User: The target is a PilZ domain-containing protein from Hyphomicrobiales.

Target sequence: MSSAAPVINRHFLNKEESFMYDREANFPMEDTRNEARIEFTEKGMQHLSSRRCEIIKLSRSSALIGILTQFQLPQNFYLDIPSARIPLIGCLLRRVHANNIIEARFLRLLSERDLNRIFVYSTHPNHRNRTLDIYR

Starting nanobody, numbered sequentially along the chain: DVQLQESGGGLVQAGGSLRLSCAASGSTSSFEYMGWWRQAPGKEREFVARIFNDGEPDLADSVKGRFTISIDSAENTLALQMNRLKPEDTAVYYCFARDDDSYWGQGTQVTVSS

The predicted pose of the binder on its target:
Amino acid sequence: MSSAAPVINRHFLNKEESFMYDREANFPMEDTRNEARIEFTEKGMQHLSSRRCEIIKLSRSSALIGILTQFQLPQNFYLDIPSARIPLIGCLLRRVHANNIIEARFLRLLSERDLNRIFVYSTHPNHRNRTLDIYR
Amino acid sequence: DVQLQESGGGLVQAGGSLRLSCAASGSTSSFEYMGWWRQAPGKEREFVARIFNDGEPDLADSVKGRFTISIDSAENTLALQMNRLKPEDTAVYYCFARDDDSYWGQGTQVTVSS
Repeated sequence: MSSAAPVINRHFLNKEESFMYDREANFPMEDTRNEARIEFTEKGMQHLSSRRCEIIKLSRSSALIGILTQFQLPQNFYLDIPSARIPLIGCLLRRVHANNIIEARFLRLLSERDLNRIFVYSTHPNHRNRTLDIYR
Repeated sequence: DVQLQESGGGLVQAGGSLRLSCAASGSTSSFEYMGWWRQAPGKEREFVARIFNDGEPDLADSVKGRFTISIDSAENTLALQMNRLKPEDTAVYYCFARDDDSYWGQGTQVTVSS
């Protein structure tokens, strides 16, 4: 059983690679509003830097994240959503958009439990009626 | 103002065990979580494990099943039990605590020989 995320390079795929990419792309992204942190090592520093951010879209495999101030993100970082009490999420930076929005690919697929816990603490109207499962 | 002091590092053969401890100068219940990060020569510091103030742990995939993290509230100490150690676990291990701020220990060396 592999814990690795699916292969992310999607340029010029053959038929079988295209099928695999299409299955990966079928993870639905949902709107959300979660306070989070991006944790990473700055070049030349001996400890982590932490930047507050907001998750604005989320799927099992990826996120769209709003950052509050511009800074040079490393290719790899951790995404932390402390309220959700889920495992720290390893991420690859995939795309930088305008308006301080970035797209990240997760190094693991989030479980349905992970998603439920994240959405319970979302302030987005789409999630206002969620409740915690399992451990209530 | 918060001080974290690690102990328990050392040299061990592959397959062996070590227990790291981290003494905190303040109450451990005041942090959102405490944890361990490690840094091998020439590599960036990487997450190992953390434990939230409600006792819920979070371990990196590379150490799940081998490492256990705990807090002793009476002793105000964080512990990392490391079993079935591998040479790739060789690193300086740093105690970490978070509230609104981040606090780091000075690190303790763990060396796993083959």

Advisor: The structures and binding effects described here, however plausible, are computed predictions rather than measurements.

User: Would the D54E mutant be expected to bind less well than the starting design?

Advisor: No, better binding is expected. In the binder's CDR2, D54 forms a salt bridge with target R85. Glutamate keeps the bridge and also packs against that arginine, probably thanks to its extra methylene. D54E becomes the running best.

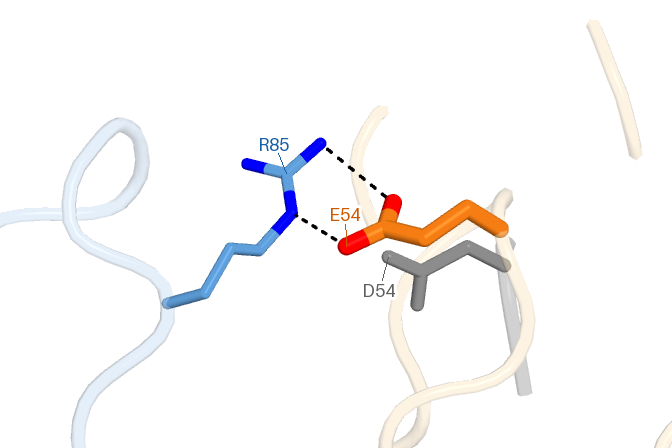
D54E beside target R85, with the old side chain gray, the new one orange and target residues blue. In every panel, a dashed line is a polar contact in that particular model; the text goes by what most predictions agree on, which may be fewer bonds.

User: How does binding shift, if at all, with F52Y?

Advisor: Predicted binding shifts sharply downward. F52 in CDR2 rests against target P82 and R85, whereas tyrosine keeps only R85. Among other rearrangements, binder Y33 loses its hydrogen bond to target D80. The added hydroxyl may keep the ring from settling against the proline, and F52 stays.

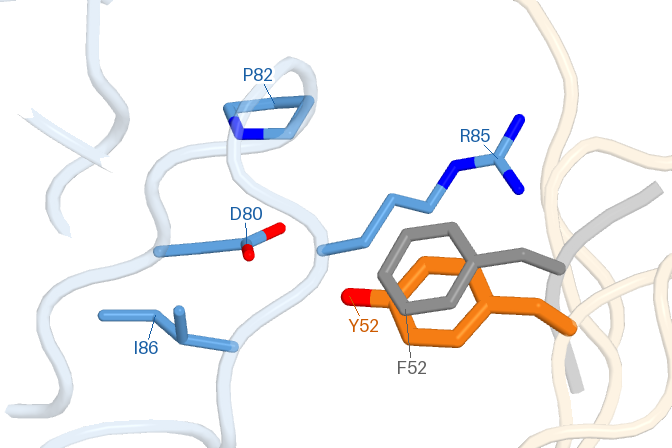
F52Y with target D80, P82, R85 and I86.

User: In which direction does E56D push binding?

Advisor: Far downward, in the prediction. E56 in CDR2 forms salt bridges with target R113 and R117, and the mutant cannot be placed reliably on the target. Aspartate has the same charge, so its shorter reach is the likely problem. E56 is kept.

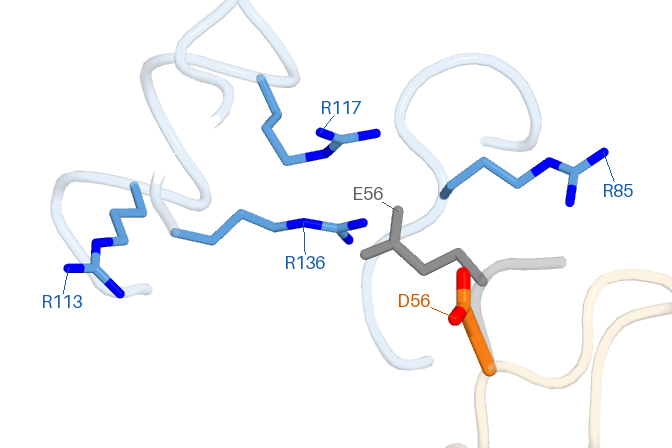
E56D with target R85, R113, R117 and R136.

User: Would D100Q be expected to bind less well than the running best?

Advisor: No, comparable binding is expected. D100 in CDR3 has a salt bridge with target R52 and hydrogen-bonds through its backbone to target R37. Glutamine keeps only the backbone bond, suggesting that the bridge adds little. The mutation is not carried forward.

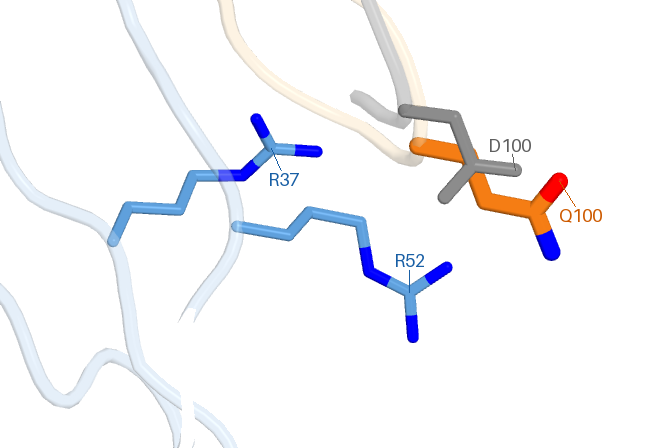
D100Q with target R37 and R52.

User: Can you tell me how binding shifts with D58N?

Advisor: It is predicted to shift strongly upward. D58 in CDR2 lies against target P87 and hydrogen-bonds to the backbone of target L88. Asparagine bonds instead to the target's R85 backbone and touches both I86 and P87. Its amide can donate a hydrogen bond, which may suit this loop, though contacts elsewhere change too. D54E+D58N is now the running best.

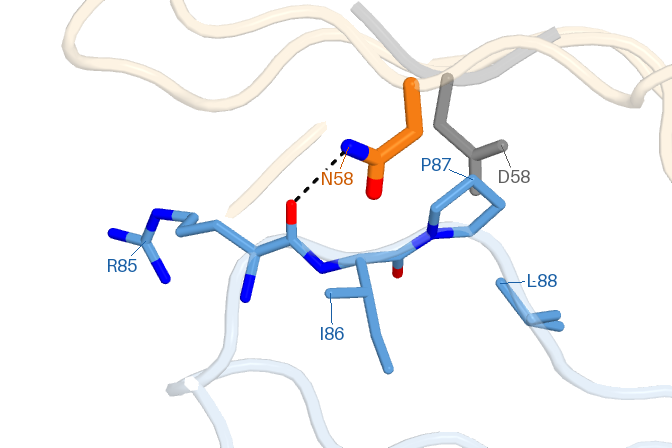
D58N with target R85, I86, P87 and L88.

User: Which way does F52L push binding?

Advisor: Steeply downward, as modelled. Leucine still touches target R85 but loses P82, and binder R45 loses its hydrogen bond to the backbone of target Q46. A smaller, branched side chain apparently cannot span what the flat ring covers. The running best stands.

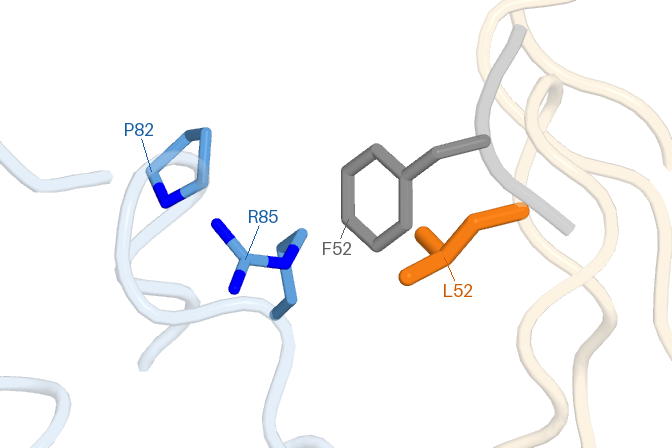
F52L with target P82 and R85.

User: Is the N58H mutant expected to bind less well than the running best?

Advisor: Yes, much weaker binding is predicted. Histidine retains asparagine's contacts, adds a hydrogen bond to the backbone of target I86 and leans on target R85. The contacts therefore don't explain the drop. N58 stays.

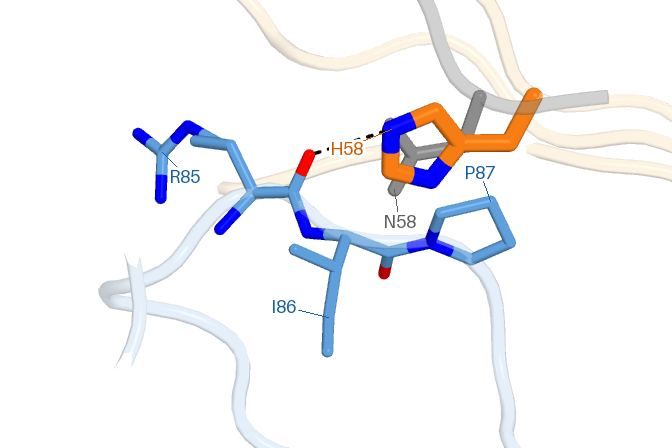
N58H with target R85, I86 and P87.

User: How does binding shift with F52Y now that the binder carries N58?

Advisor: Again it shifts far downward in the prediction. Tyrosine keeps target R85 and loses P82, as before, and a new salt bridge from binder E32 to target R37 does not compensate. The hydroxyl seems unwelcome in either background, so F52 remains.

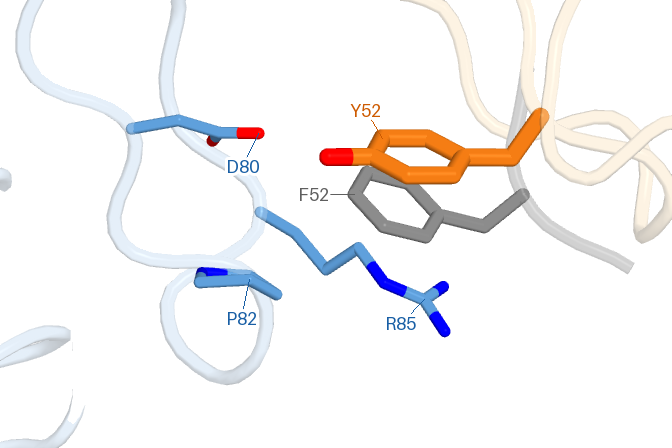
F52Y with target D80, P82 and R85.

User: In which direction does N58L move binding?

Advisor: Strongly downward, by the computation. Leucine is close to asparagine in size, but its side chain cannot hydrogen-bond to the backbone of target R85. That may be the cost, although the mutant yields no trustworthy complex to inspect. It is set aside.

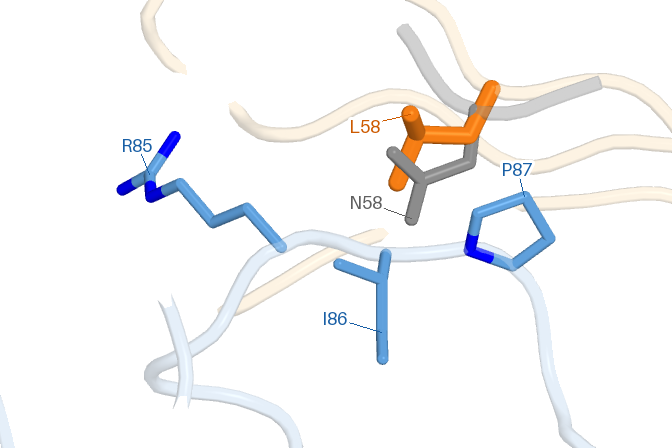
N58L with target R85, I86 and P87.

User: Should one expect E54W to bind less well than the running best?

Advisor: Yes, far weaker binding is predicted. Tryptophan lies against target R85 but gives up glutamate's salt bridge, and binder F52 loses touch with target P82. Since both acidic residues make that bridge, negative charge seems to matter more here than a broad surface. E54 is retained.

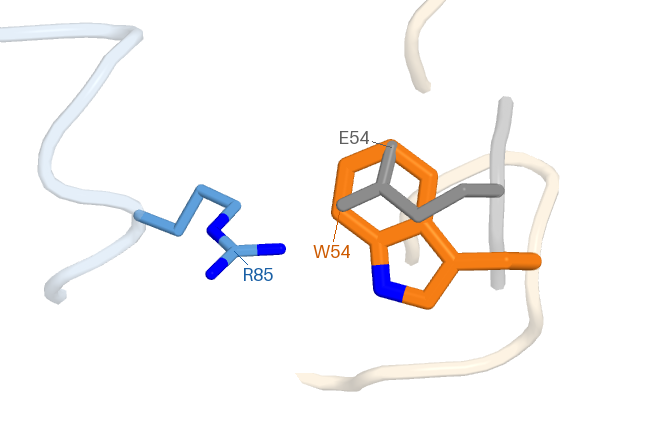
E54W with target R85.

User: What shift in binding, if any, comes with F52T?

Advisor: A large downward shift is predicted, with no dependable bound arrangement. Small, polar threonine presumably cannot replace the phenyl ring against target P82 and R85. The running best is unchanged.

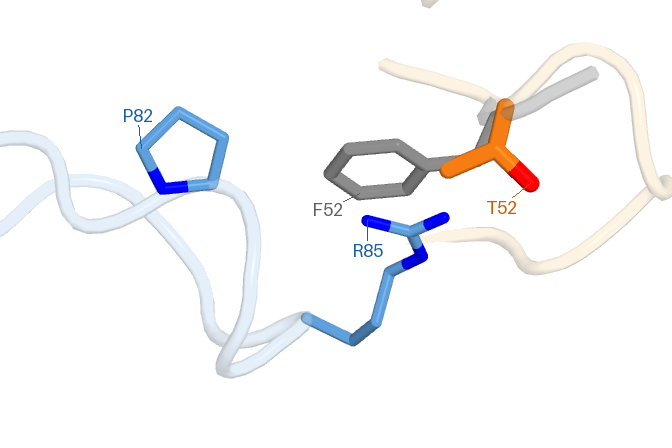
F52T laid onto the earlier design's pose, with target P82 and R85.

User: Where does L59F push binding?

Advisor: Nowhere much; predicted binding stays about level. Leucine and phenylalanine alike only graze target P87, so this CDR2 position probably contributes little. L59 is kept.

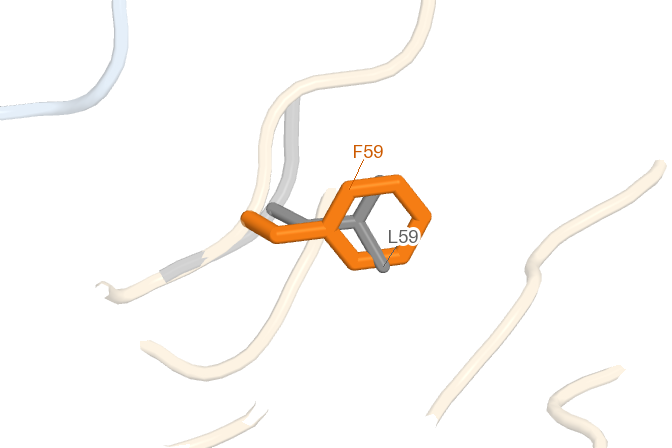
L59F, with no target residue near enough to be drawn.

User: Would N58Y be expected to weaken binding?

Advisor: Yes, a large loss is expected. Asparagine fits against target R85, I86 and P87, while the tyrosine mutant has no clear placement. Taken with histidine, this suggests that rings are too bulky here. The running best keeps N58.

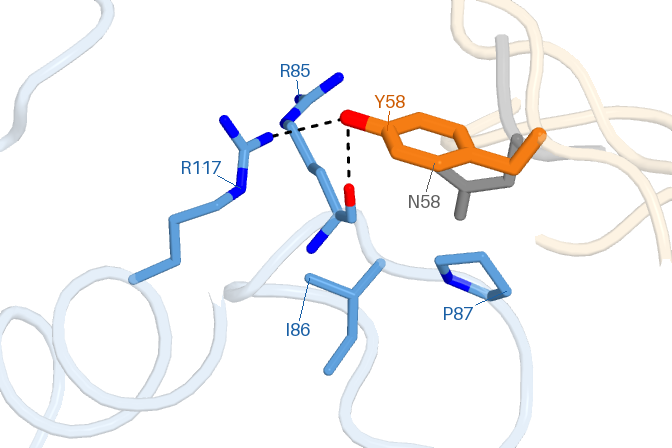
N58Y with target R85, I86, P87 and R117.

User: Could you tell me how binding shifts with R98L?

Advisor: Modelled binding falls a long way. R98 in CDR3 forms a salt bridge with target E39, despite sitting near the like charge of target R37. Leucine cannot make that bridge, which may outweigh any relief from repulsion, though how the mutant would sit is uncertain. R98 stays.

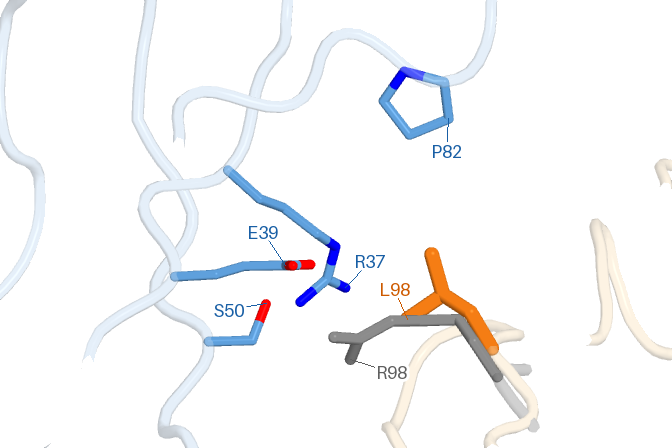
R98L with target R37, E39, S50 and P82.

User: In which direction does Y33N push binding?

Advisor: Sharply downward, according to the prediction. Y33 in CDR1 hydrogen-bonds to target D80, whereas asparagine, probably too short, makes no lasting contact. Binder F52 also loses target P82, and binder E54 trades its salt bridge with target R85 for a backbone hydrogen bond. Tyrosine may thus help hold CDR2 in position, and it is retained.

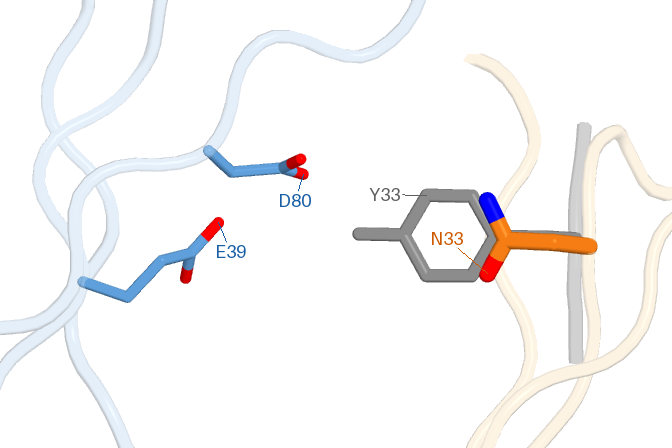
Y33N with target E39 and D80.

User: Which design is best overall?

Advisor: D54E+D58N, which is predicted to bind far better than the start, with a confidently modelled interface.

Final sequence: DVQLQESGGGLVQAGGSLRLSCAASGSTSSFEYMGWWRQAPGKEREFVARIFNEGEPNLADSVKGRFTISIDSAENTLALQMNRLKPEDTAVYYCFARDDDSYWGQGTQVTVSS

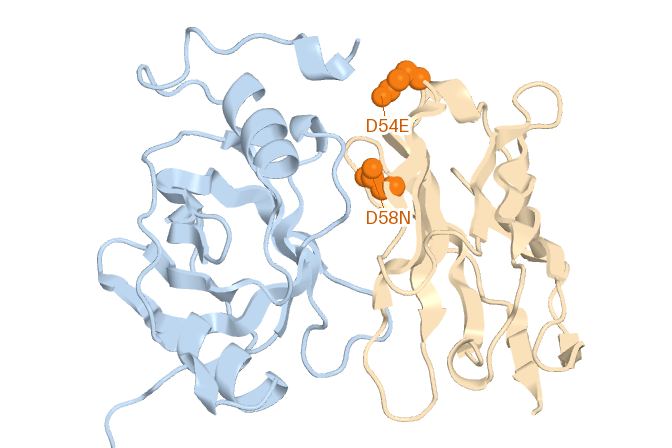
The whole final complex, with the target pale blue, the binder pale orange and the side chains from D54E+D58N as orange spheres.

User: What does this target want from a binder?

Advisor: The predictions favor a CDR2 closely matched to the target's R85 to L88 loop and its surroundings. That means glutamate at binder position 54 for target R85, glutamate's full reach at 56 for target R117, phenylalanine at 52 across target P82 and R85, and a compact asparagine at 58 to hydrogen-bond with the loop's backbone. They also favor binder Y33 facing target D80 and binder R98 facing target E39.

In the modelled complex, binder W37, F47 and W104 together cover target L48, Y78 and L88, and binder R50 pairs with target D80, though no mutant tests these positions.

The predictions argue against removing the charge at binder positions 54 or 98, shortening 33 or 56, replacing F52 even with tyrosine, or putting a ring or a nonpolar side chain at 58. The mutations tried at 59 and 100 make little predicted difference.